# Fitting a minibinder to an archaeal EMAP domain

The target, an archaeal EMAP domain protein or one domain of it, poses a problem of mixed chemistry. Its site places leucines and methionines among acidic side chains and exposed loop backbone, so a binder must cover greasy patches while satisfying the polar groups beside them.

Target sequence: MDLRVGRVETAEGIDDADDLARLEVDIGVETRQIVAGIKQLHDLDAVEGQKIVVVANLEQTELFGYKSNGMVLAAGDQADLLTTHEDAKPGERVR

Starting minibinder, 63 residues: SNFFGMERAFTKALLDVQNKKEGDYEIDDFTVKATRNDDGSVTVTVTDKDSGETQKRKLLPPR

The predicted pose of the binder on its target:
């Protein structure tokens, strides 16, 4: 499993889905669109600019007409987003 | 829709595959099928037992 640090550049709710958000995530070498089930659990404006952890080696899929090229890691029933404590940069591997 | 719950089941299944667990089993309200393919990829299918909603993801081999 290829885990990488990413930075959320944009986060928008998907209008036709109760629980899905569309994220543009900088993973260093590229920016990826990732669909995540965090729409009802987070203030998406507050998610923008945050560092997150992404599974980067998933085959691309399509959800509600949007490509999803990864998965965001979260903890607990409230989808607390995994992040780095200090200066890890987008694209760094999680060991 | 319980997409976040489905993502948690996917995460658990992907971790289980790192520990060489395959086959059919259950995580919370989801059934899971995990298969290692000949090219080293892993296919995980998660089905919501209540709604029947099914999602399939493929973990590609590390580079």

All structures and outcomes here came from computation, and no affinity was measured.

The binder met the target with its first helix, its fourth strand and the loop after that strand. Each candidate was made from the best design so far and compared with it. Mutated residues always belong to the binder.

## The fourth strand and its neighbours

The first mutation was Arg57→Tyr. The arginine lay against target Leu58 and Thr61 and hydrogen-bonded to the backbone of Gly70. This candidate was predicted to bind about as strongly as the starting design and was set aside. Tyrosine touched target Met71 instead, and binder Lys58 gained a salt bridge to target Glu59, so gains may have offset losses.

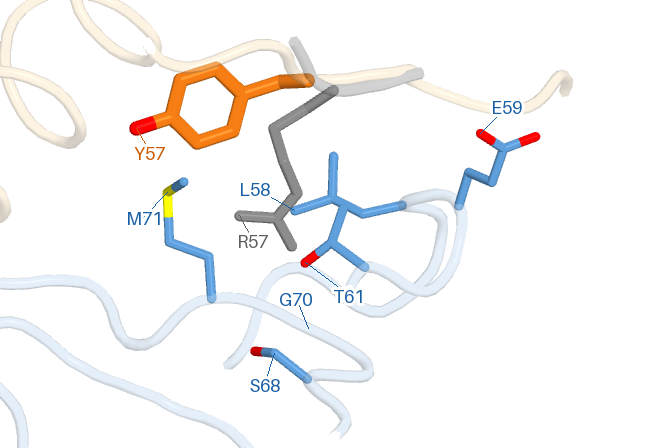
Arg57→Tyr near target Leu58, Thr61, Gly70 and Met71, with the old side chain gray, the new one orange and target residues blue. In every panel, a dashed line is a polar contact in that particular model; the text follows the consensus of the predictions, so the two can differ.

Gln18→Leu, in the helix, was paired with Lys58→His. The glutamine grazed target Met1, while the lysine rested on target Glu59 and shared a backbone hydrogen bond with it. Predicted binding was essentially unchanged, and neither mutation was kept. Leucine settled against Met1, and histidine preserved the backbone bond, which needs no particular side chain.

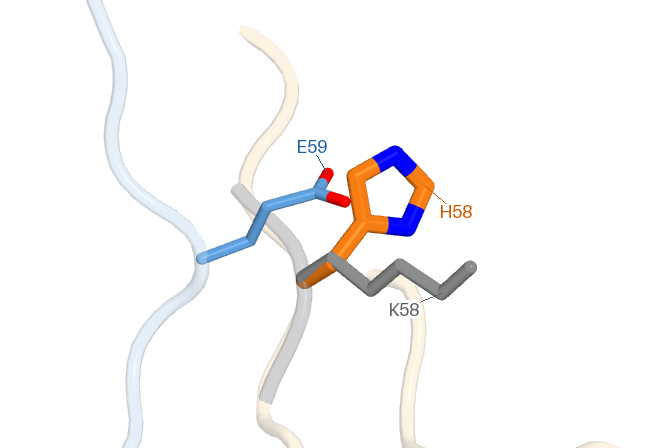
Lys58→His beside target Glu59.

Leu59→Tyr replaced a side chain nestled against target Met1, Asn57 and Leu58. Compared with the best design so far, predicted binding was weaker, and leucine stayed. The complex could not be modelled with confidence, so the idea that tyrosine was too bulky or polar here remains a conjecture.

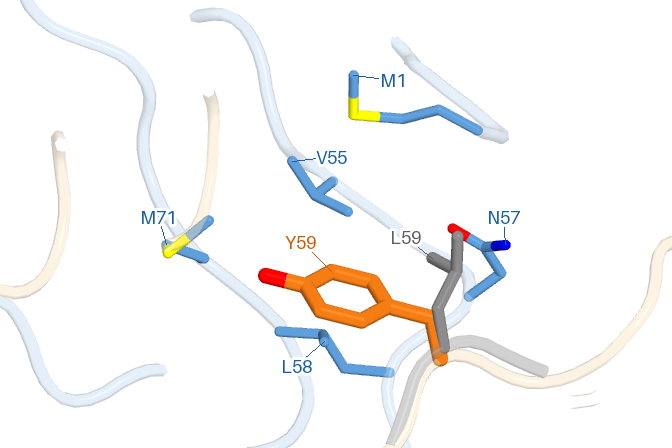
Leu59→Tyr with target Met1, Asn57 and Leu58.

Leu60→Tyr altered a loop residue that lay along target Asn57, Leu58 and Glu59 and hydrogen-bonded to Asn57 through its backbone. The variant tied on predicted affinity and was not adopted. Tyrosine retained all these contacts, suggesting that backbone placement mattered more than side-chain shape.

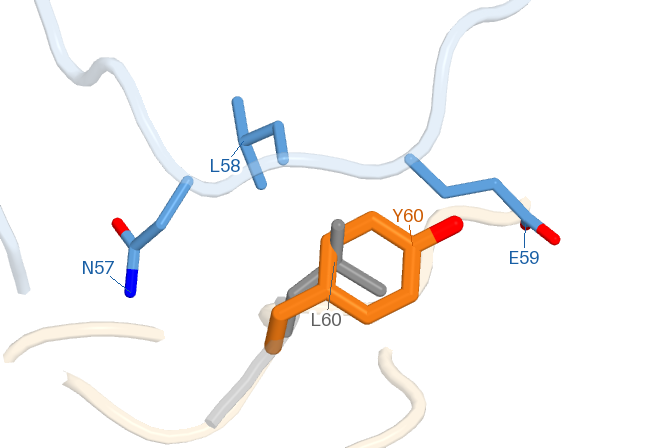
Leu60→Tyr alongside target Asn57, Leu58 and Glu59.

## The helix face and the adjoining strand

Glu7→Tyr changed a helix residue that touched target Ala36 and Met71 and hydrogen-bonded to the backbone of Gly37. This candidate was expected to attach less firmly and was dropped. Tyrosine kept both packing partners and added Val72, but bonded to the Val72 backbone instead, while binder Leu59 lost touch with target Met1. The ring may have shifted the binder unfavorably despite its added contacts.

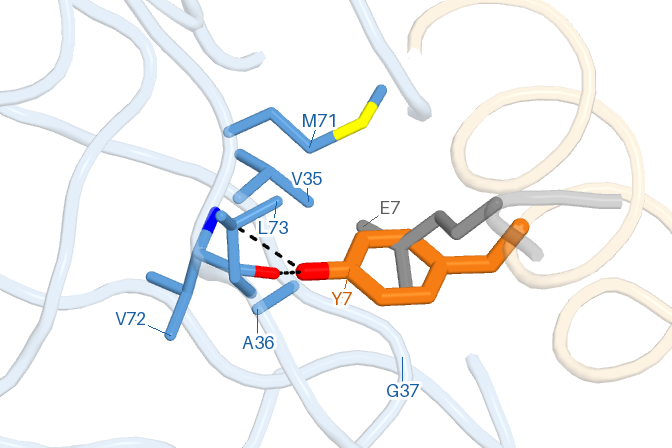
Glu7→Tyr among target Ala36, Gly37, Met71 and Val72.

Farther along the helix, Leu15→Phe enlarged a side chain resting on target Met1. The candidate was predicted to bind more strongly and became the best design so far. Phenylalanine had the same partner, so the gain probably reflected a better fit, since aromatic rings pack well against methionine's polarizable sulfur.

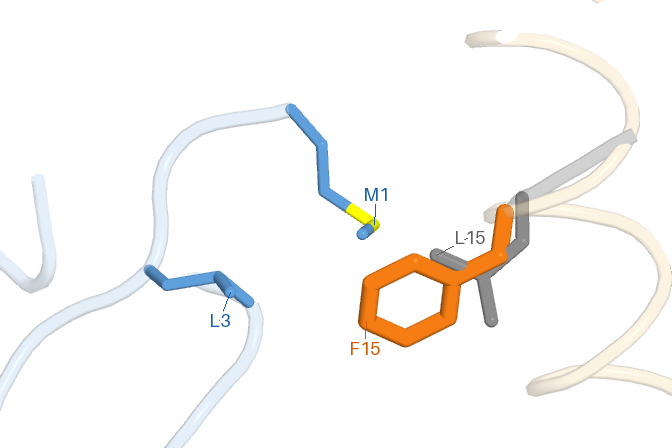
Leu15→Phe near target Met1 and Leu3.

Lys58→Glu and Leu59→Lys were introduced together on the strand. The lysine had paired with target Glu59, and the leucine had contacted target Asn57 and Leu58. Predicted binding was severely impaired, and both were rejected. No reliable binding geometry emerged. Placing an acid beside Glu59 and a charge in a hydrophobic position could each have been costly, but their effects were not separated.

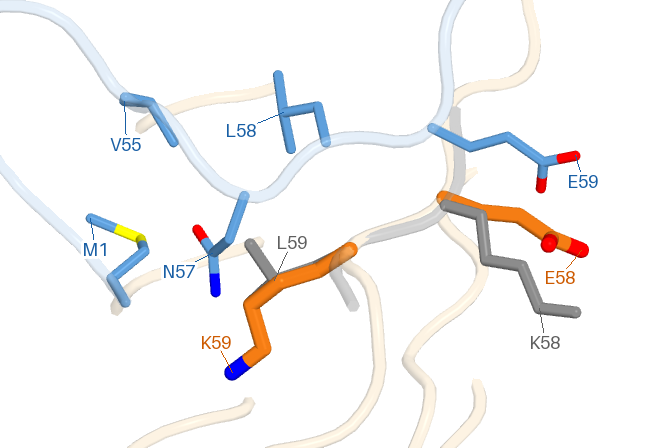
Lys58→Glu and Leu59→Lys near target Asn57, Leu58 and Glu59.

Arg8→Lys exchanged the helix residue that formed a salt bridge with target Asp77. The two designs were roughly equivalent in predicted binding, and arginine remained. Lysine made the same bridge, suggesting that either positive side chain could serve.

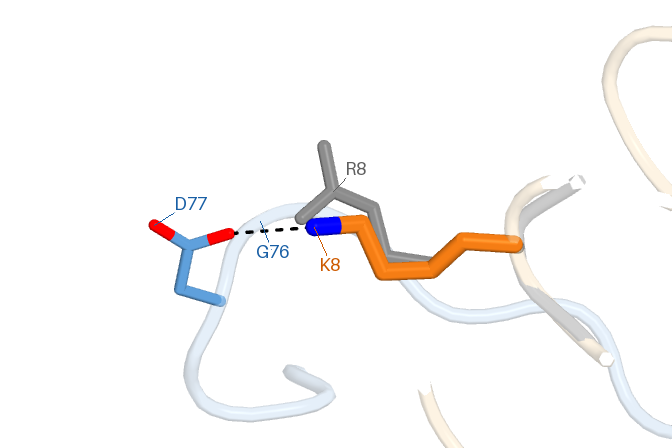
Arg8→Lys beside target Gly76 and Asp77.

## The helix tip and the trailing loop

Phe3→Met and Phe4→Tyr came as a pair. Phe3 contacted target Leu20, Gly37 and Leu63, with a backbone hydrogen bond to Asp19, while Phe4 lay on target Leu41, Asp77 and Ala79. The variant won on predicted affinity, and both mutations were carried forward. Methionine kept the backbone bond and packed against Asp19 and Leu20. Tyrosine added contact with Ala74 and a hydrogen bond to the Gly76 backbone. Either methionine's flexibility or the new bond could have helped.

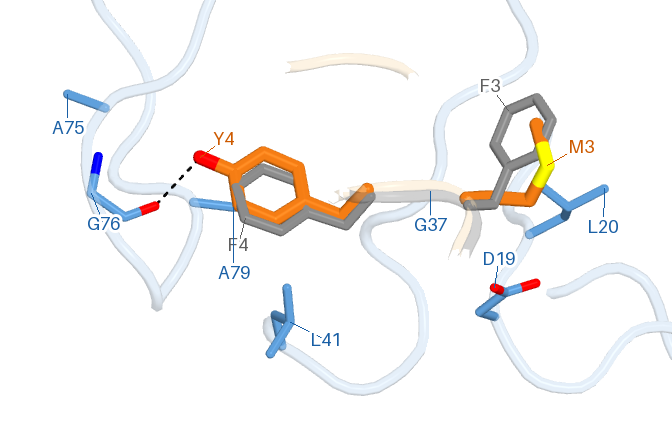
Phe3→Met and Phe4→Tyr with target Asp19, Leu20, Leu41, Gly76 and Ala79.

Pro62→Ile changed a loop residue with no consistent target contact. The candidate was expected to attach about as firmly as the best design so far, which was retained. Isoleucine reached target Met1 and Asp2, but this contact, perhaps too peripheral, brought no clear benefit.

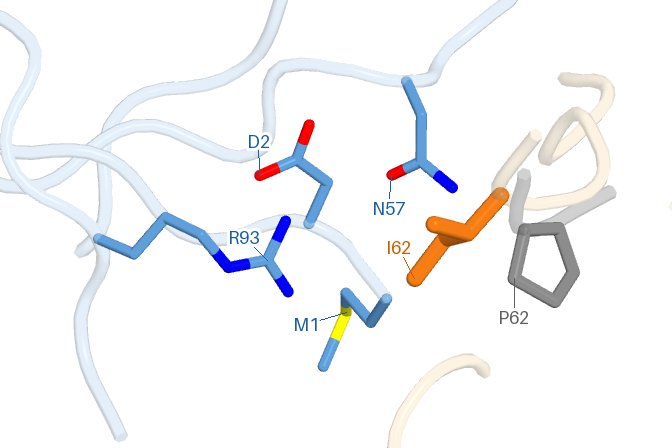
Pro62→Ile near target Met1 and Asp2.

The next candidate combined Tyr4→Gln, Lys33→Arg, Gln55→Leu and Pro62→Ile. Tyr4 had covered target Leu41, Ala74, Asp77 and Ala79 and bonded to Gly76. Gln55, on the fourth strand, only brushed target Leu63, and neither Lys33, on the second strand, nor Pro62 had a steady partner. Binding was predicted to be stronger, and all four were kept.

Gln4 touched only Leu41 and Ala79, Arg33 stayed out of contact, Leu55 still skimmed Leu63, and Ile62 again reached Met1 and Asp2. Elsewhere, binder Leu14 met target Val55, and binder Arg57 bonded to the backbone of target Ser68. A small overall adjustment may have helped, but no single mutation could be credited.

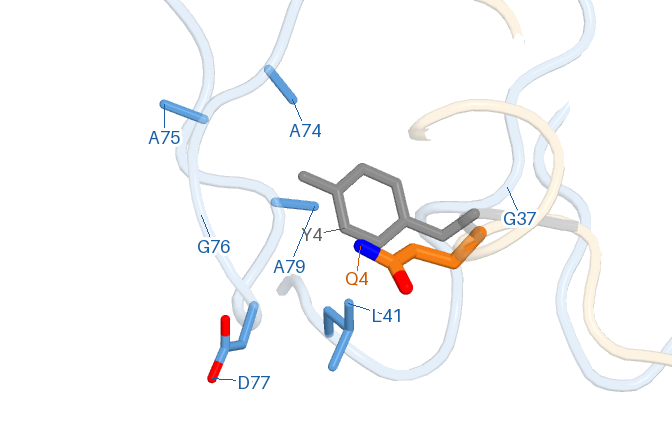
Tyr4→Gln with target Leu41, Ala74, Gly76, Asp77 and Ala79.

Met3→Tyr was tested with Leu55→Ile. The methionine lay against target Leu20 and Gly37, and the leucine lightly touched target Leu63. Predicted binding was impaired, so both were discarded. Tyrosine kept Leu20 and the backbone bond to Asp19 but traded Gly37 for Leu63, and isoleucine made no lasting contact. Binder Gln4 and Glu7 also lost target Ala79 and Ala36, respectively. The ring may have displaced the helix tip, although isoleucine could share the blame.

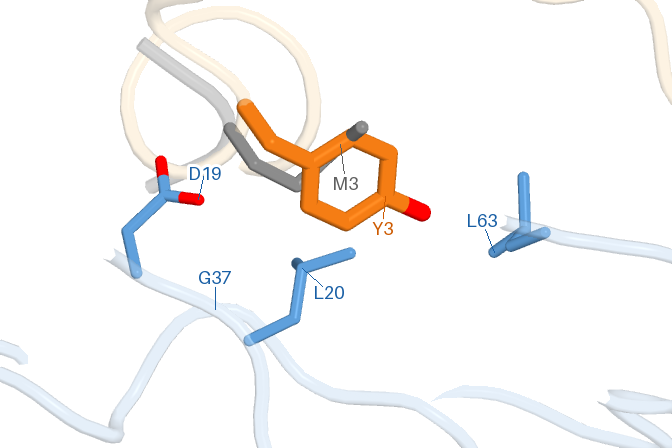
Met3→Tyr among target Asp19, Leu20, Gly37 and Leu63.

## The middle of the helix and the flanking contacts

Phe10→Met replaced a helix residue that rested on target Met71. Predicted binding was stronger, and this became the best design so far. Methionine kept that partner, while binder Leu14 moved from target Val55 to Leu58 and binder Leu55 packed against target Leu63. The slimmer, flexible side chain plausibly let the surrounding surfaces settle together.

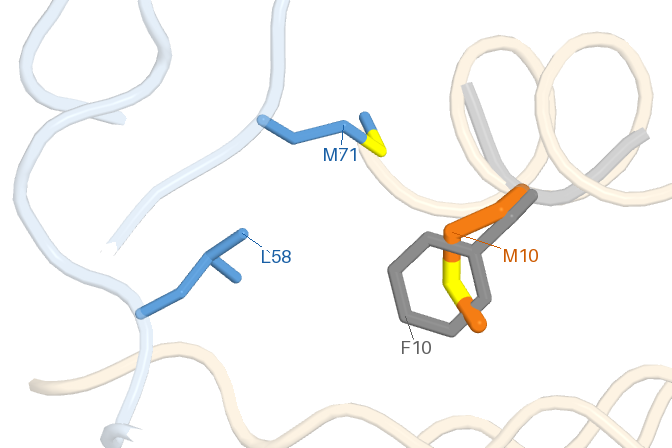
Phe10→Met near target Leu58 and Met71.

Arg8→Glu, Leu14→Phe, Leu55→Arg and Ile62→Phe were made together. On the target, Arg8 had bridged to Asp77, Leu14 had touched Met1 and Leu58, Leu55 had met Leu63, and Ile62 had contacted Met1 and Asp2. The variant lost heavily on predicted affinity and was rejected. Glu8 had no steady partner, Phe14 lost Met1, Arg55 stayed on Leu63, and Phe62 added Arg93. Binder Gln18 and Arg57 also lost hydrogen bonds to the target backbone. Reversing the charge facing Asp77 was a plausible cause, though it was not tested alone.

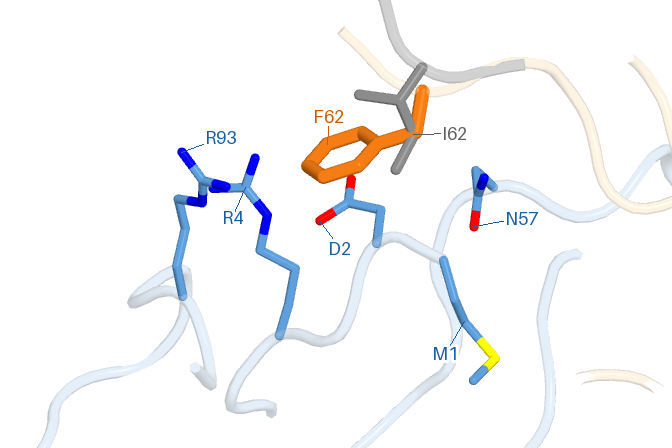
Ile62→Phe near target Met1, Asp2 and Arg93.

Another candidate carried Gln4→Phe, Phe15→Tyr, Lys56→Glu and Arg57→Lys. Gln4 had touched target Leu41 and Ala79, Phe15 had covered Met1, and Lys56 had grazed Thr61. Arg57 had lain on target Leu58 and Thr61 while bonding to the Ser68 and Gly70 backbones. The binder was expected to attach far less firmly, and none of the mutations was kept.

Phe4 added Asp77, Tyr15 remained on Met1, and Glu56 still grazed Thr61. Lys57 bonded to Thr61 but lost both backbone bonds. That loss may have contributed, although tyrosine had earlier been tolerated there without them. Extra negative charge near an acidic site was another possible cause.

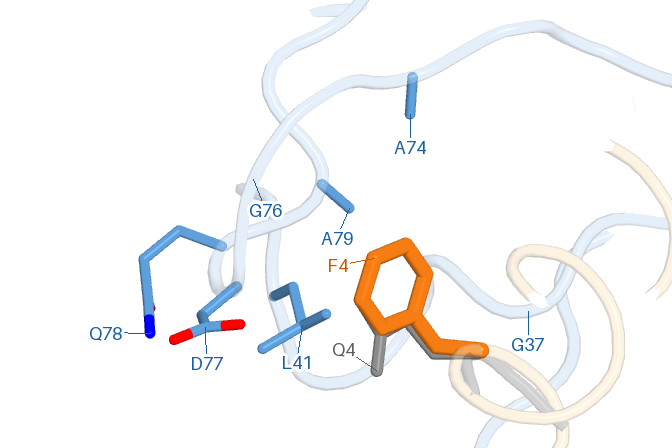
Gln4→Phe with target Leu41, Asp77 and Ala79.

Gln4→Tyr was combined with Lys56→Thr, replacing the glutamine on target Leu41 and Ala79 and the lysine at the edge of target Thr61. The candidate was predicted to bind about as strongly as the best design so far and was not adopted. Threonine remained marginal, while tyrosine recovered Ala74, Asp77 and the Gly76 hydrogen bond. These extra contacts apparently offered little, unless the threonine masked a gain.

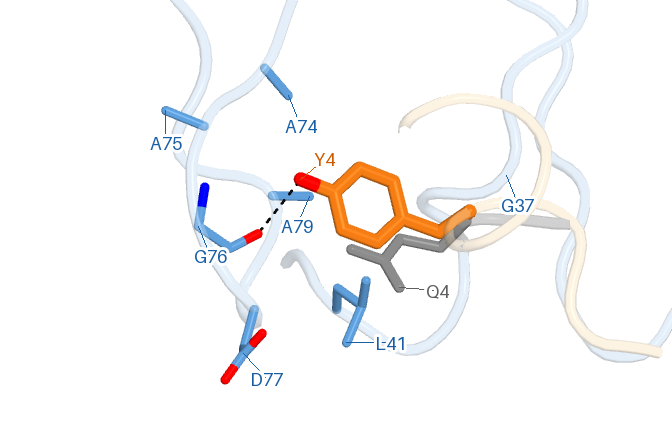
Gln4→Tyr with target Leu41, Ala74, Gly76, Asp77 and Ala79.

## What the target wants from a binder

The best design overall was the candidate that introduced Phe10→Met. It also carried Phe3→Met, Phe4→Gln, Leu15→Phe, Lys33→Arg, Gln55→Leu and Pro62→Ile. It was predicted to bind far better than the start, and its interface was modelled with confidence.

Its sequence: SNMQGMERAMTKALFDVQNKKEGDYEIDDFTVRATRNDDGSVTVTVTDKDSGETLKRKLLPIR

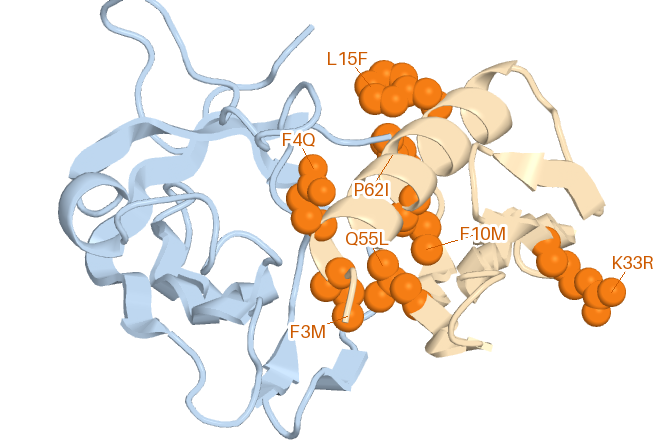
The whole complex, with the target pale blue, the binder pale orange and side chains that differ from the start as orange spheres.

Along the binder's helix, the predictions favored well-fitted hydrophobic side chains, most clearly phenylalanine at 15 against target Met1 and methionine at 10 against target Met71. Met3 and Leu14 extended this surface, with less direct evidence. Polar anchors came from Glu7, bonded to target Gly37, and arginine or lysine at 8, facing target Asp77. Position 4 accepted either glutamine or tyrosine.

Along the strand and loop, the predictions favored leucine at 59 and preserved backbone pairing from binder positions 58 and 60 to target Glu59 and Asn57. Those two positions tolerated other side chains, as did 57.

The predictions disfavored tyrosine at 7 or 59 and, less certainly, at 3. Every candidate that introduced glutamate at 8, 56 or 58 fared far worse, though always alongside other mutations. The modelled preference was thus for a snug hydrophobic fit without added negative charge, and extra contacts alone did not ensure a gain.